Designing a minibinder against an Lrs14-like protein

A phenylalanine sits on a strand of the target, just ahead of a proline-glycine loop and near a group of helices rich in leucine and isoleucine. This is the binding site on the Lrs14-like transcriptional regulator of Sulfolobus acidocaldarius. Every structure and binding outcome described here is computed, not measured.

Target sequence: MSKEMKVSFPGGKEVTMGDLISFIYGLPKSDIDVLQVLISQKRRMSSDEIADVLKVSKASINKSLNNLYDKGLILREKEEAGEEKKKGRPSYIYWVDGERLYEKLERDLETLASQIKKELEERMQSI

Starting binder, 81 residues: DEFEFEFDDDDDDEDELKALLERLLELAEKALEKIKDDPEIYELIQKMAAVAYLYVWFGRPKKARKILKDFREYAELIVSQ

Computed backbone of the complex, before any changes:
């Protein structure tokens, strides 16, 4: 269970960890809601199951899952065809590996911190 | 050999880091007021604070303190201008 912590943030808002992940990765909060479902449920889930939990359309969930996967924040695997007999459209099952996510986030934060520092130094020296 | 974050006193380190974050928040607001017409620097300052808070949430207070020391230097420079 992730800790719910609200902190004051520069610019006059209170934020949660999800808000900060949204900010850092440039993802809408709805994508973070999907990520948090996968973290909290701690199991492999189809997009239909995620849509049921969040009470939103499957199309919206699929977009969020693609964004999260492209950022490397979640994992996916094709379901076995034997259960569905073939039909044509592949379906995926999704999950979060907590250790992998933590390591990914930490690496991305270190890269970002270095980039922020470099960019600040450059911009402040130009004035 | 390497001095990294080892074992914490759970409560003490977290409380000290929270106090540091709160103090630096006041400095951050002053810096942001000074640069409110420069959205790029404004966002970079906010991103540093975000990185620090995320390190706290990940249980890496030593890395959070390191970022916050850099943050303070930039914020003080901005406020002094």
């Amino acid at each position: 269970m992730s800790k719910e912590m609200k902190v004051s943030f520069p610019g006059g808002k209170e934020v949660t960890m999800g808000d900060l992940i949204s900010f850092i990765y440039g993802l809408p909060k709805s994508d973070i809601d999907v990520l948090q479902v996968l973290i909290s449920q701690k199991r492999r889930m189809s997009s239909d199951e995620i849509a049921d939990v969040l009470k939103v359309s499957k199309a919206s969930i699929n977009k969020s899952l693609n964004n999260l996967y492209d950022k490397g924040l979640i994992l996916r695997e094709k379901e076995e065809a034997g259960e569905e007999k073939k039909k044509g459209r592949p379906s995926y099952i999704y999950w979060v590996d907590g250790e992998r996510l933590y390591e990914k986030l930490e690496r991305d934060l270190e890269t970002l911190a270095s980039q922020i520092k470099k960019e600040l130094e450059e911009r402040m020296q130009s004035i | 050999d390497e001095f990294e974050f080892e074992f914490d006193d759970d409560d003490d380190d977290e409380d000290e880091l929270k106090a540091l974050l709160e103090r630096l928040l006041e400095l951050a607001e002053k810096a942001l007021e000074k640069i409110k017409d420069d959205p790029e620097i404004y966002e970079l300052i906010q991103k540093m604070a975000a990185v620090a808070y995320l390190y706290v949430w990940f249980g890496r207070p030593k890395k959070a303190r390191k970022i916050l020391k850099d943050f303070r230097e930039y914020a003080e420079l901005i406020v002094s201008q």

The binder's first helix meets the target's strand and loop, its second crosses the hydrophobic center, and its third follows the target's last helix. Each variant is made from the current lead, the best design so far.

D70E lengthens Asp70, which forms a salt bridge from the third helix to target Lys117. Once it is made, the predicted interaction is undermined. The bridge survives, while binder Ala49 loses target Phe9, so the local contacts offer no explanation.

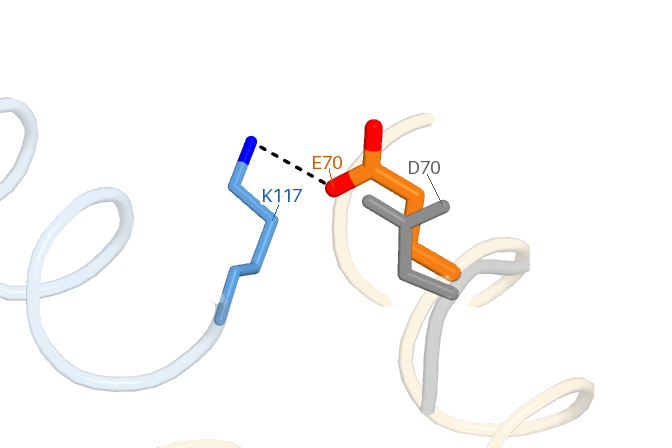
D70E beside target Lys117, with the old side chain gray, the new one orange and the target blue. Here and below, any dashes link polar atoms that lie close in one sampled model; the description keeps to bonds found in a majority of the models.

E43Y replaces Glu43, which rests on target Phe23 from the second helix. It is a large loss for modelled binding. Tyrosine still touches Phe23, but binder Glu40 loses its salt bridge to target Arg123, suggesting that the ring disturbs its neighbors.

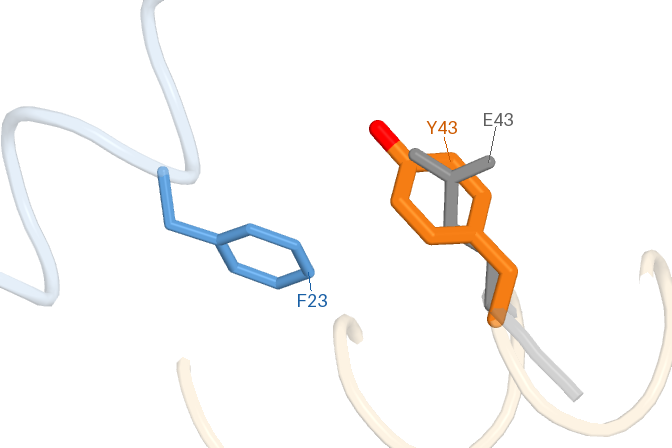
E43Y beside target Phe23.

Y53R replaces Tyr53, a second-helix residue that touches target Val7, Phe9 and Leu20 and hydrogen-bonds to the Ser8 backbone. The variant is predicted to lose much affinity. Arginine keeps only Phe9 and Leu20, and probably cannot match a ring that both covers the strand and positions a hydroxyl.

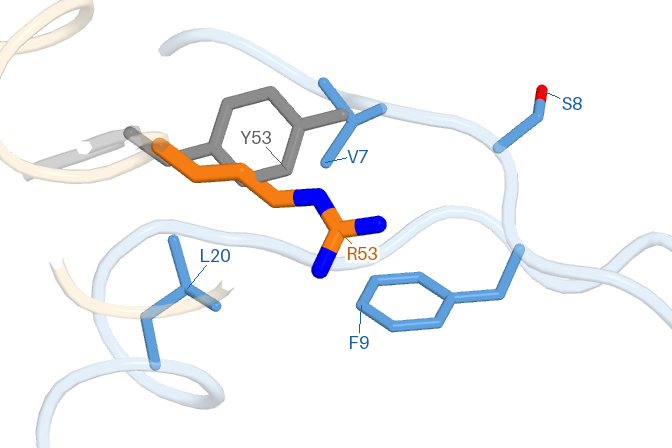
Y53R among target Val7, Ser8, Phe9 and Leu20.

E29W and E43K come together. Glu29, in the first helix, touches target Pro10 and hydrogen-bonds to the Gly11 backbone, while binder Glu43 meets target Phe23. Once both are made, the computed interaction weakens. Tryptophan keeps Pro10 without the bond, and lysine finds no lasting partner. Either could be responsible.

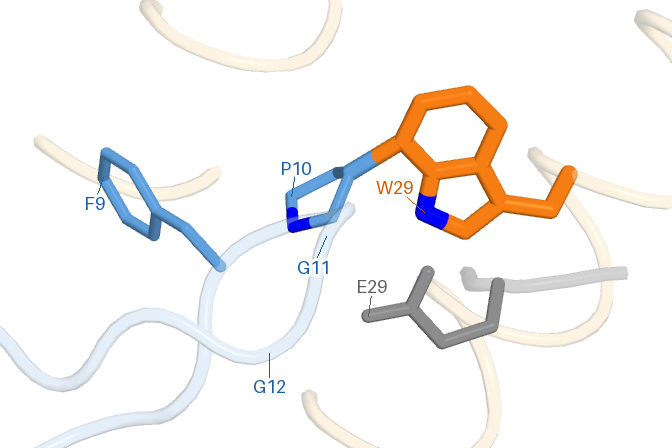
E29W beside target Pro10 and Gly11.

E14A and K47F replace first-helix Glu14, which grazes target Lys3, and second-helix Lys47, which lies against target Phe23 and Ile116. The pair is a heavy loss for predicted binding. Alanine makes no stable contact, whereas phenylalanine adds target Ile24 and Leu112. Binder Ala50 loses target Phe23, so the ring may be displacing existing packing.

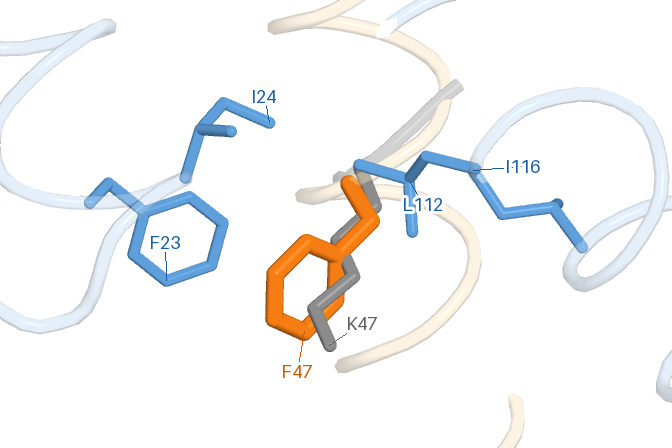
K47F among target Phe23, Ile24, Leu112 and Ile116.

E40D and A50Y alter the second helix, where Glu40 pairs with target Arg123 and Ala50 nestles against target Phe9, Phe23 and Ile24. Affinity is expected to fall sharply. Aspartate keeps the salt bridge, while tyrosine trades target Ile24 for Leu20. Crowding is plausible, though the two effects are not separated.

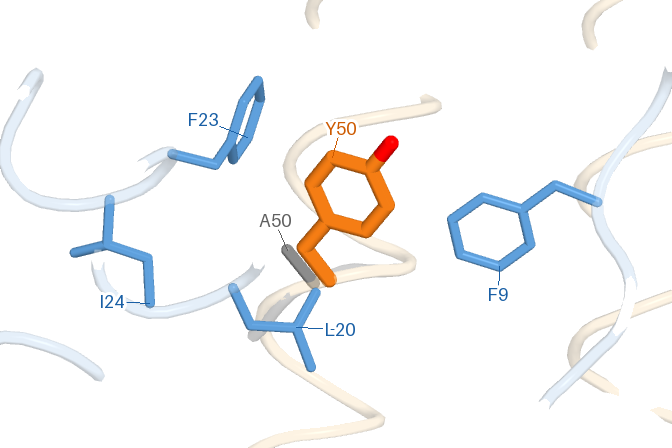
A50Y among target Phe9, Leu20, Phe23 and Ile24.

L25R replaces Leu25, which covers target Ser8, Phe9 and Pro10 from the first helix. Once it is made, the modelled interaction is undermined. Arginine retains only Ser8, probably leaving the two nonpolar rings less well covered.

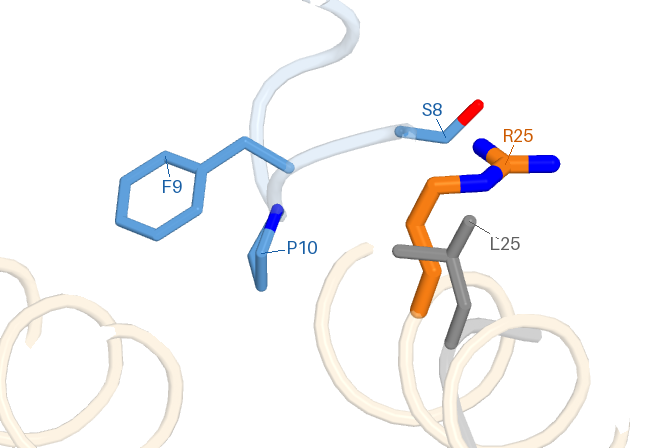
L25R beside target Ser8, Phe9 and Pro10.

K47M and L54R change Lys47, against target Phe23 and Ile116, and second-helix Leu54, against target Leu20, Ile21 and Leu109. Together they are a severe loss for predicted binding, and no reliable bound arrangement emerges. Burying arginine's charge is a likely cause, although methionine may contribute.

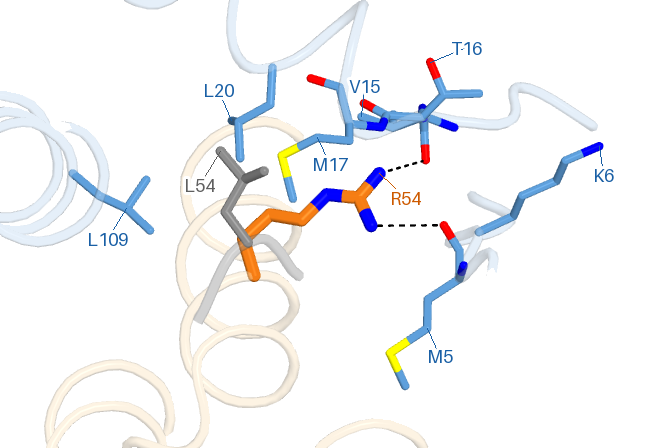
L54R with target Met17, Leu20 and Leu109.

A50W puts the largest side chain where Ala50 meets target Phe9, Phe23 and Ile24. The variant is predicted to lose a great deal of affinity. Tryptophan reaches target Val15 and Leu20 but leaves Ile24, and binder Glu29 loses its bond to target Gly11. The bulk seems to wedge the partners apart.

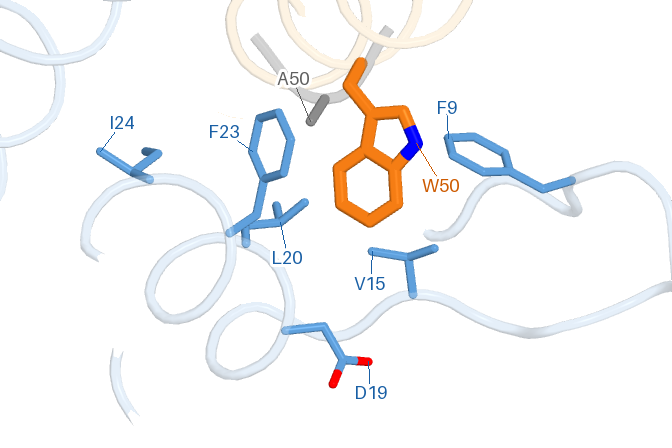
A50W among target Phe9, Val15, Leu20, Phe23 and Ile24.

A50M offers the same three target neighbors of Ala50 a flexible chain. Once it is made, the computed interaction is badly undermined. Methionine exchanges target Ile24 for Leu20, and the binder shifts. With tyrosine and tryptophan, this suggests there is room only for something small.

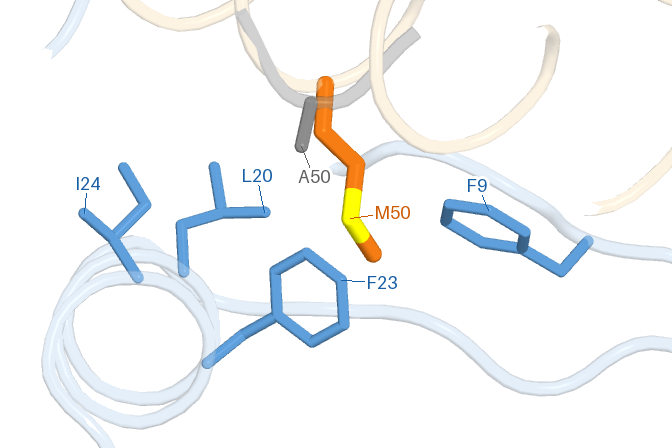
A50M among target Phe9, Leu20, Phe23 and Ile24.

A49I and Y74W replace second-helix Ala49, on target Phe9 and Pro10, and third-helix Tyr74, which touches target Lys117, Leu120, Glu121 and Met124 and hydrogen-bonds to Glu121. The pair is a loss for modelled binding. Isoleucine keeps alanine's partners, while tryptophan bonds to the Leu120 backbone but abandons Lys117 and Glu121. Either may be too large.

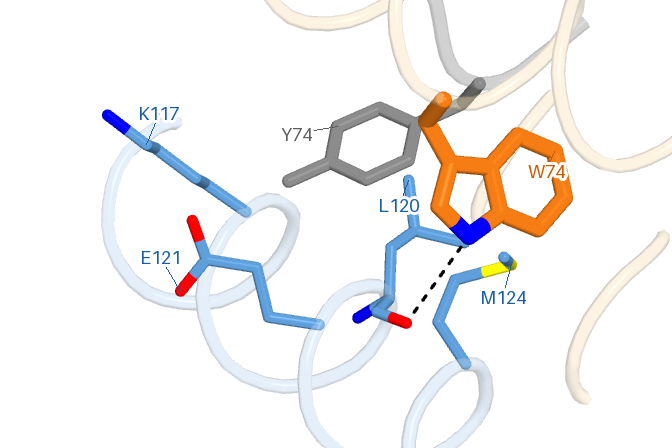
Y74W beside target Lys117, Leu120, Glu121 and Met124.

Y74F removes only the hydroxyl from Tyr74, the hydrogen-bond partner of target Glu121. This variant is predicted to gain affinity and becomes the current lead. Phenylalanine keeps all four neighbors, and binder Ile67 now meets target Ala113. The ring's fit apparently matters more than the bond, which may not repay the cost of shedding water.

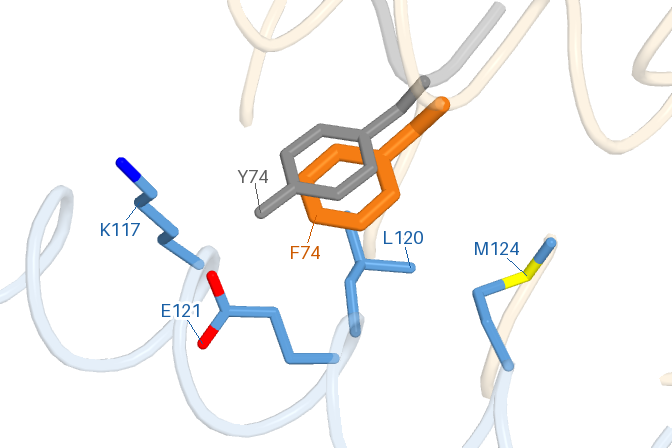
Y74F beside target Lys117, Leu120, Glu121 and Met124.

L25N and Q46L replace Leu25, on target Ser8 through Pro10, and second-helix Gln46, which touches target Phe9 and Phe23 and bonds to the Pro10 backbone. Once both are made, the predicted interaction is about preserved, and the lead stays. Asparagine keeps only Pro10, while the new leucine lies against Phe9, Pro10 and Phe23, perhaps compensating.

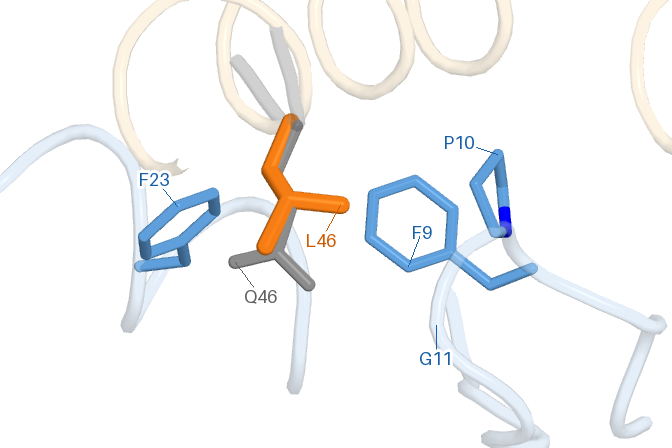
Q46L among target Phe9, Pro10, Gly11 and Phe23.

V51W enlarges Val51, which sits against target Leu109 and Leu112 in the middle of the second helix. It is a major loss for computed binding. The binder no longer docks convincingly, presumably because the ring cannot fit.

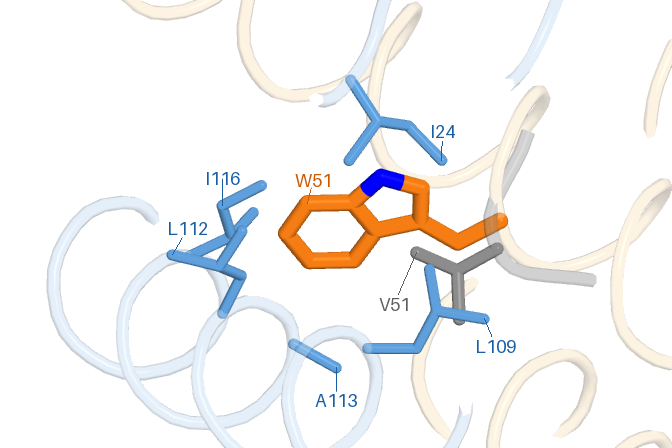
V51W with target Leu109, Leu112, Ala113 and Ile116.

I41T and Y55F change opposite ends of the second helix. Ile41 touches target Arg123, and Tyr55 touches target Leu109 and bonds to the Glu110 backbone. The variant is expected to gain affinity, and both replacements join Y74F in the current lead. Threonine hydrogen-bonds to Arg123, which also gains a salt bridge from binder Asp38, while phenylalanine rests on target Glu106 and Leu109. Better polar pairing, better ring packing or both could explain it.

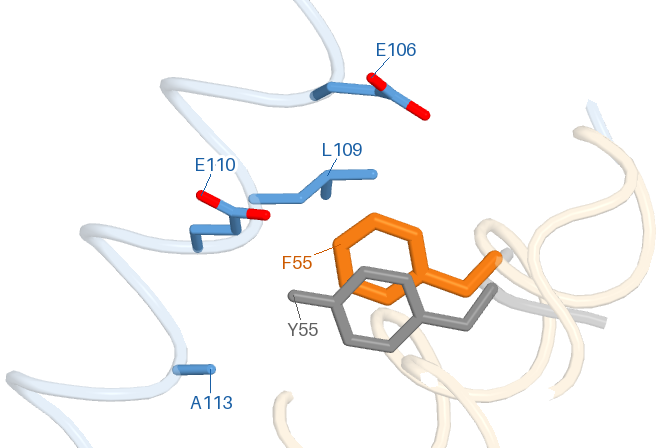
Y55F beside target Glu106, Leu109, Glu110 and Ala113.

E43F places a plain ring where Glu43 meets target Phe23. Once it is made, the modelled interaction weakens. That contact persists, but binder Leu25 loses target Phe9 and binder Ile45 loses target Leu120. As with tyrosine, a ring here seems to unsettle other contacts.

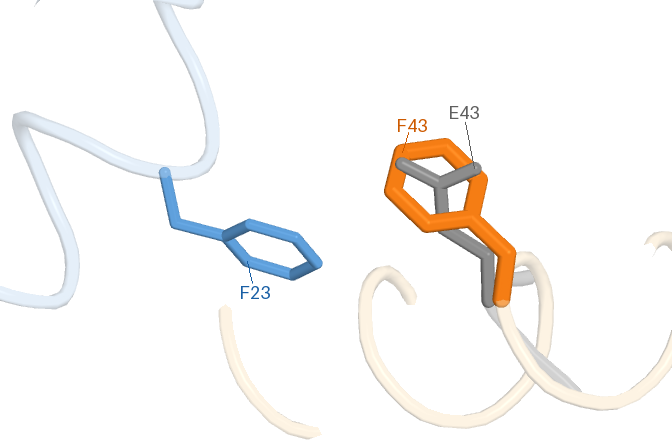
E43F beside target Phe23.

L25N and Q46L return on the updated lead, where Leu25 and Gln46 still flank target Phe9 and Pro10. The pair is binding-neutral in the prediction and is not kept. Asparagine touches target Pro10, and leucine Pro10 and Phe23. Added packing elsewhere, including binder Phe58 on target Met17, may offset their loss of Phe9.

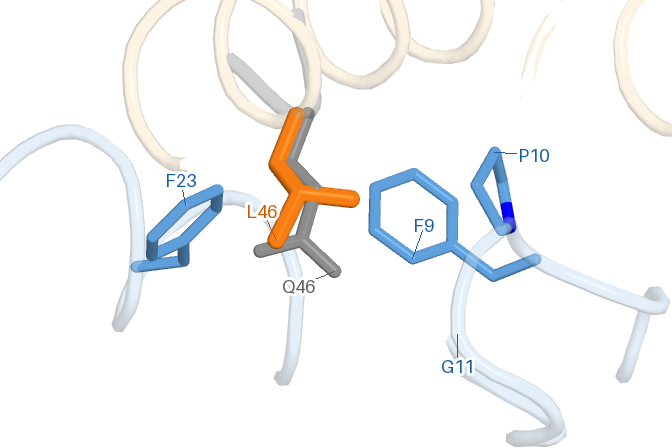
Q46L among target Phe9, Pro10, Gly11 and Phe23.

K47W replaces Lys47, which now touches only target Phe23. The variant is predicted to lose affinity. Tryptophan adds target Ile24, Leu112 and Ile116, but binder Glu29 loses a backbone bond to target Gly12 and binder Glu43 leaves Phe23. Local gains apparently cost the wider fit.

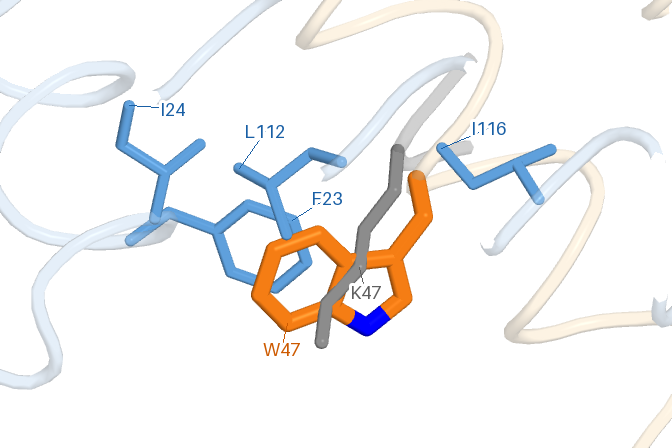
K47W among target Phe23, Ile24, Leu112 and Ile116.

L77K replaces Leu77, which meets target Met124 near the end of the third helix. Once it is made, the computed interaction stays about level, and the lead is unchanged. Lysine makes no lasting contact, suggesting that this edge contributes little.

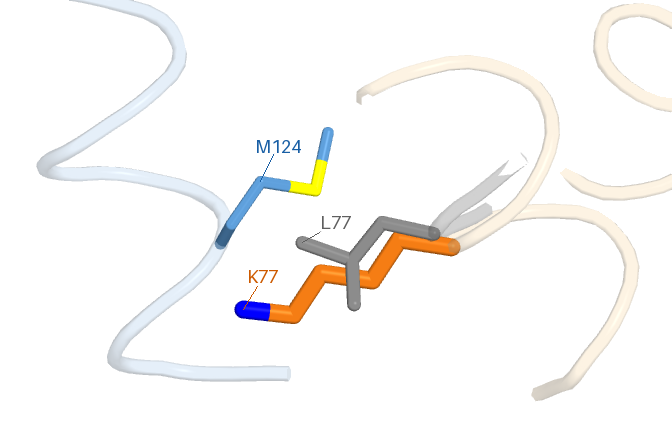
L77K beside target Met124.

The best design overall carries I41T, Y55F and Y74F, and is predicted to bind better than the start, with a confidently modelled interface.

Final sequence: DEFEFEFDDDDDDEDELKALLERLLELAEKALEKIKDDPETYELIQKMAAVAYLFVWFGRPKKARKILKDFREFAELIVSQ

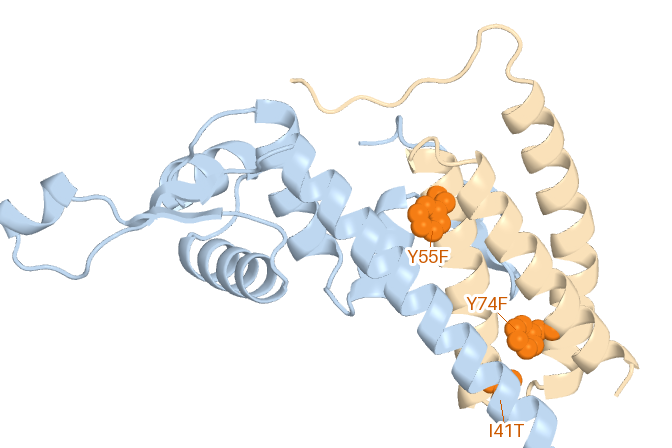
The final complex, with the target pale blue, the binder pale orange and the side chains of I41T, Y55F and Y74F as orange spheres.

The predictions favor a closely fitted, hydrophobic second helix. They prefer small Ala50 against target Phe9 and Phe23, modest aliphatic Val51 and Leu54 against the target's leucines, and Tyr53 along its strand. Around this core they favor binder Phe74 over tyrosine and, tested only together, Thr41 beside target Arg123 with Phe55 on target Leu109. The favored design also keeps binder Glu29 at the target's loop and acidic partners for target Lys117 and Arg123.

They disfavor bulk at binder positions 50 and 51, aromatic rings at 43 and 47, a longer acid at 70, and arginine at 25, 53 and probably 54. Lysine at 77 is tolerated, as is the pairing of Asn25 with Leu46. On this target, predicted binding benefits more from trimming side chains to fit than from enlarging them to reach new neighbors.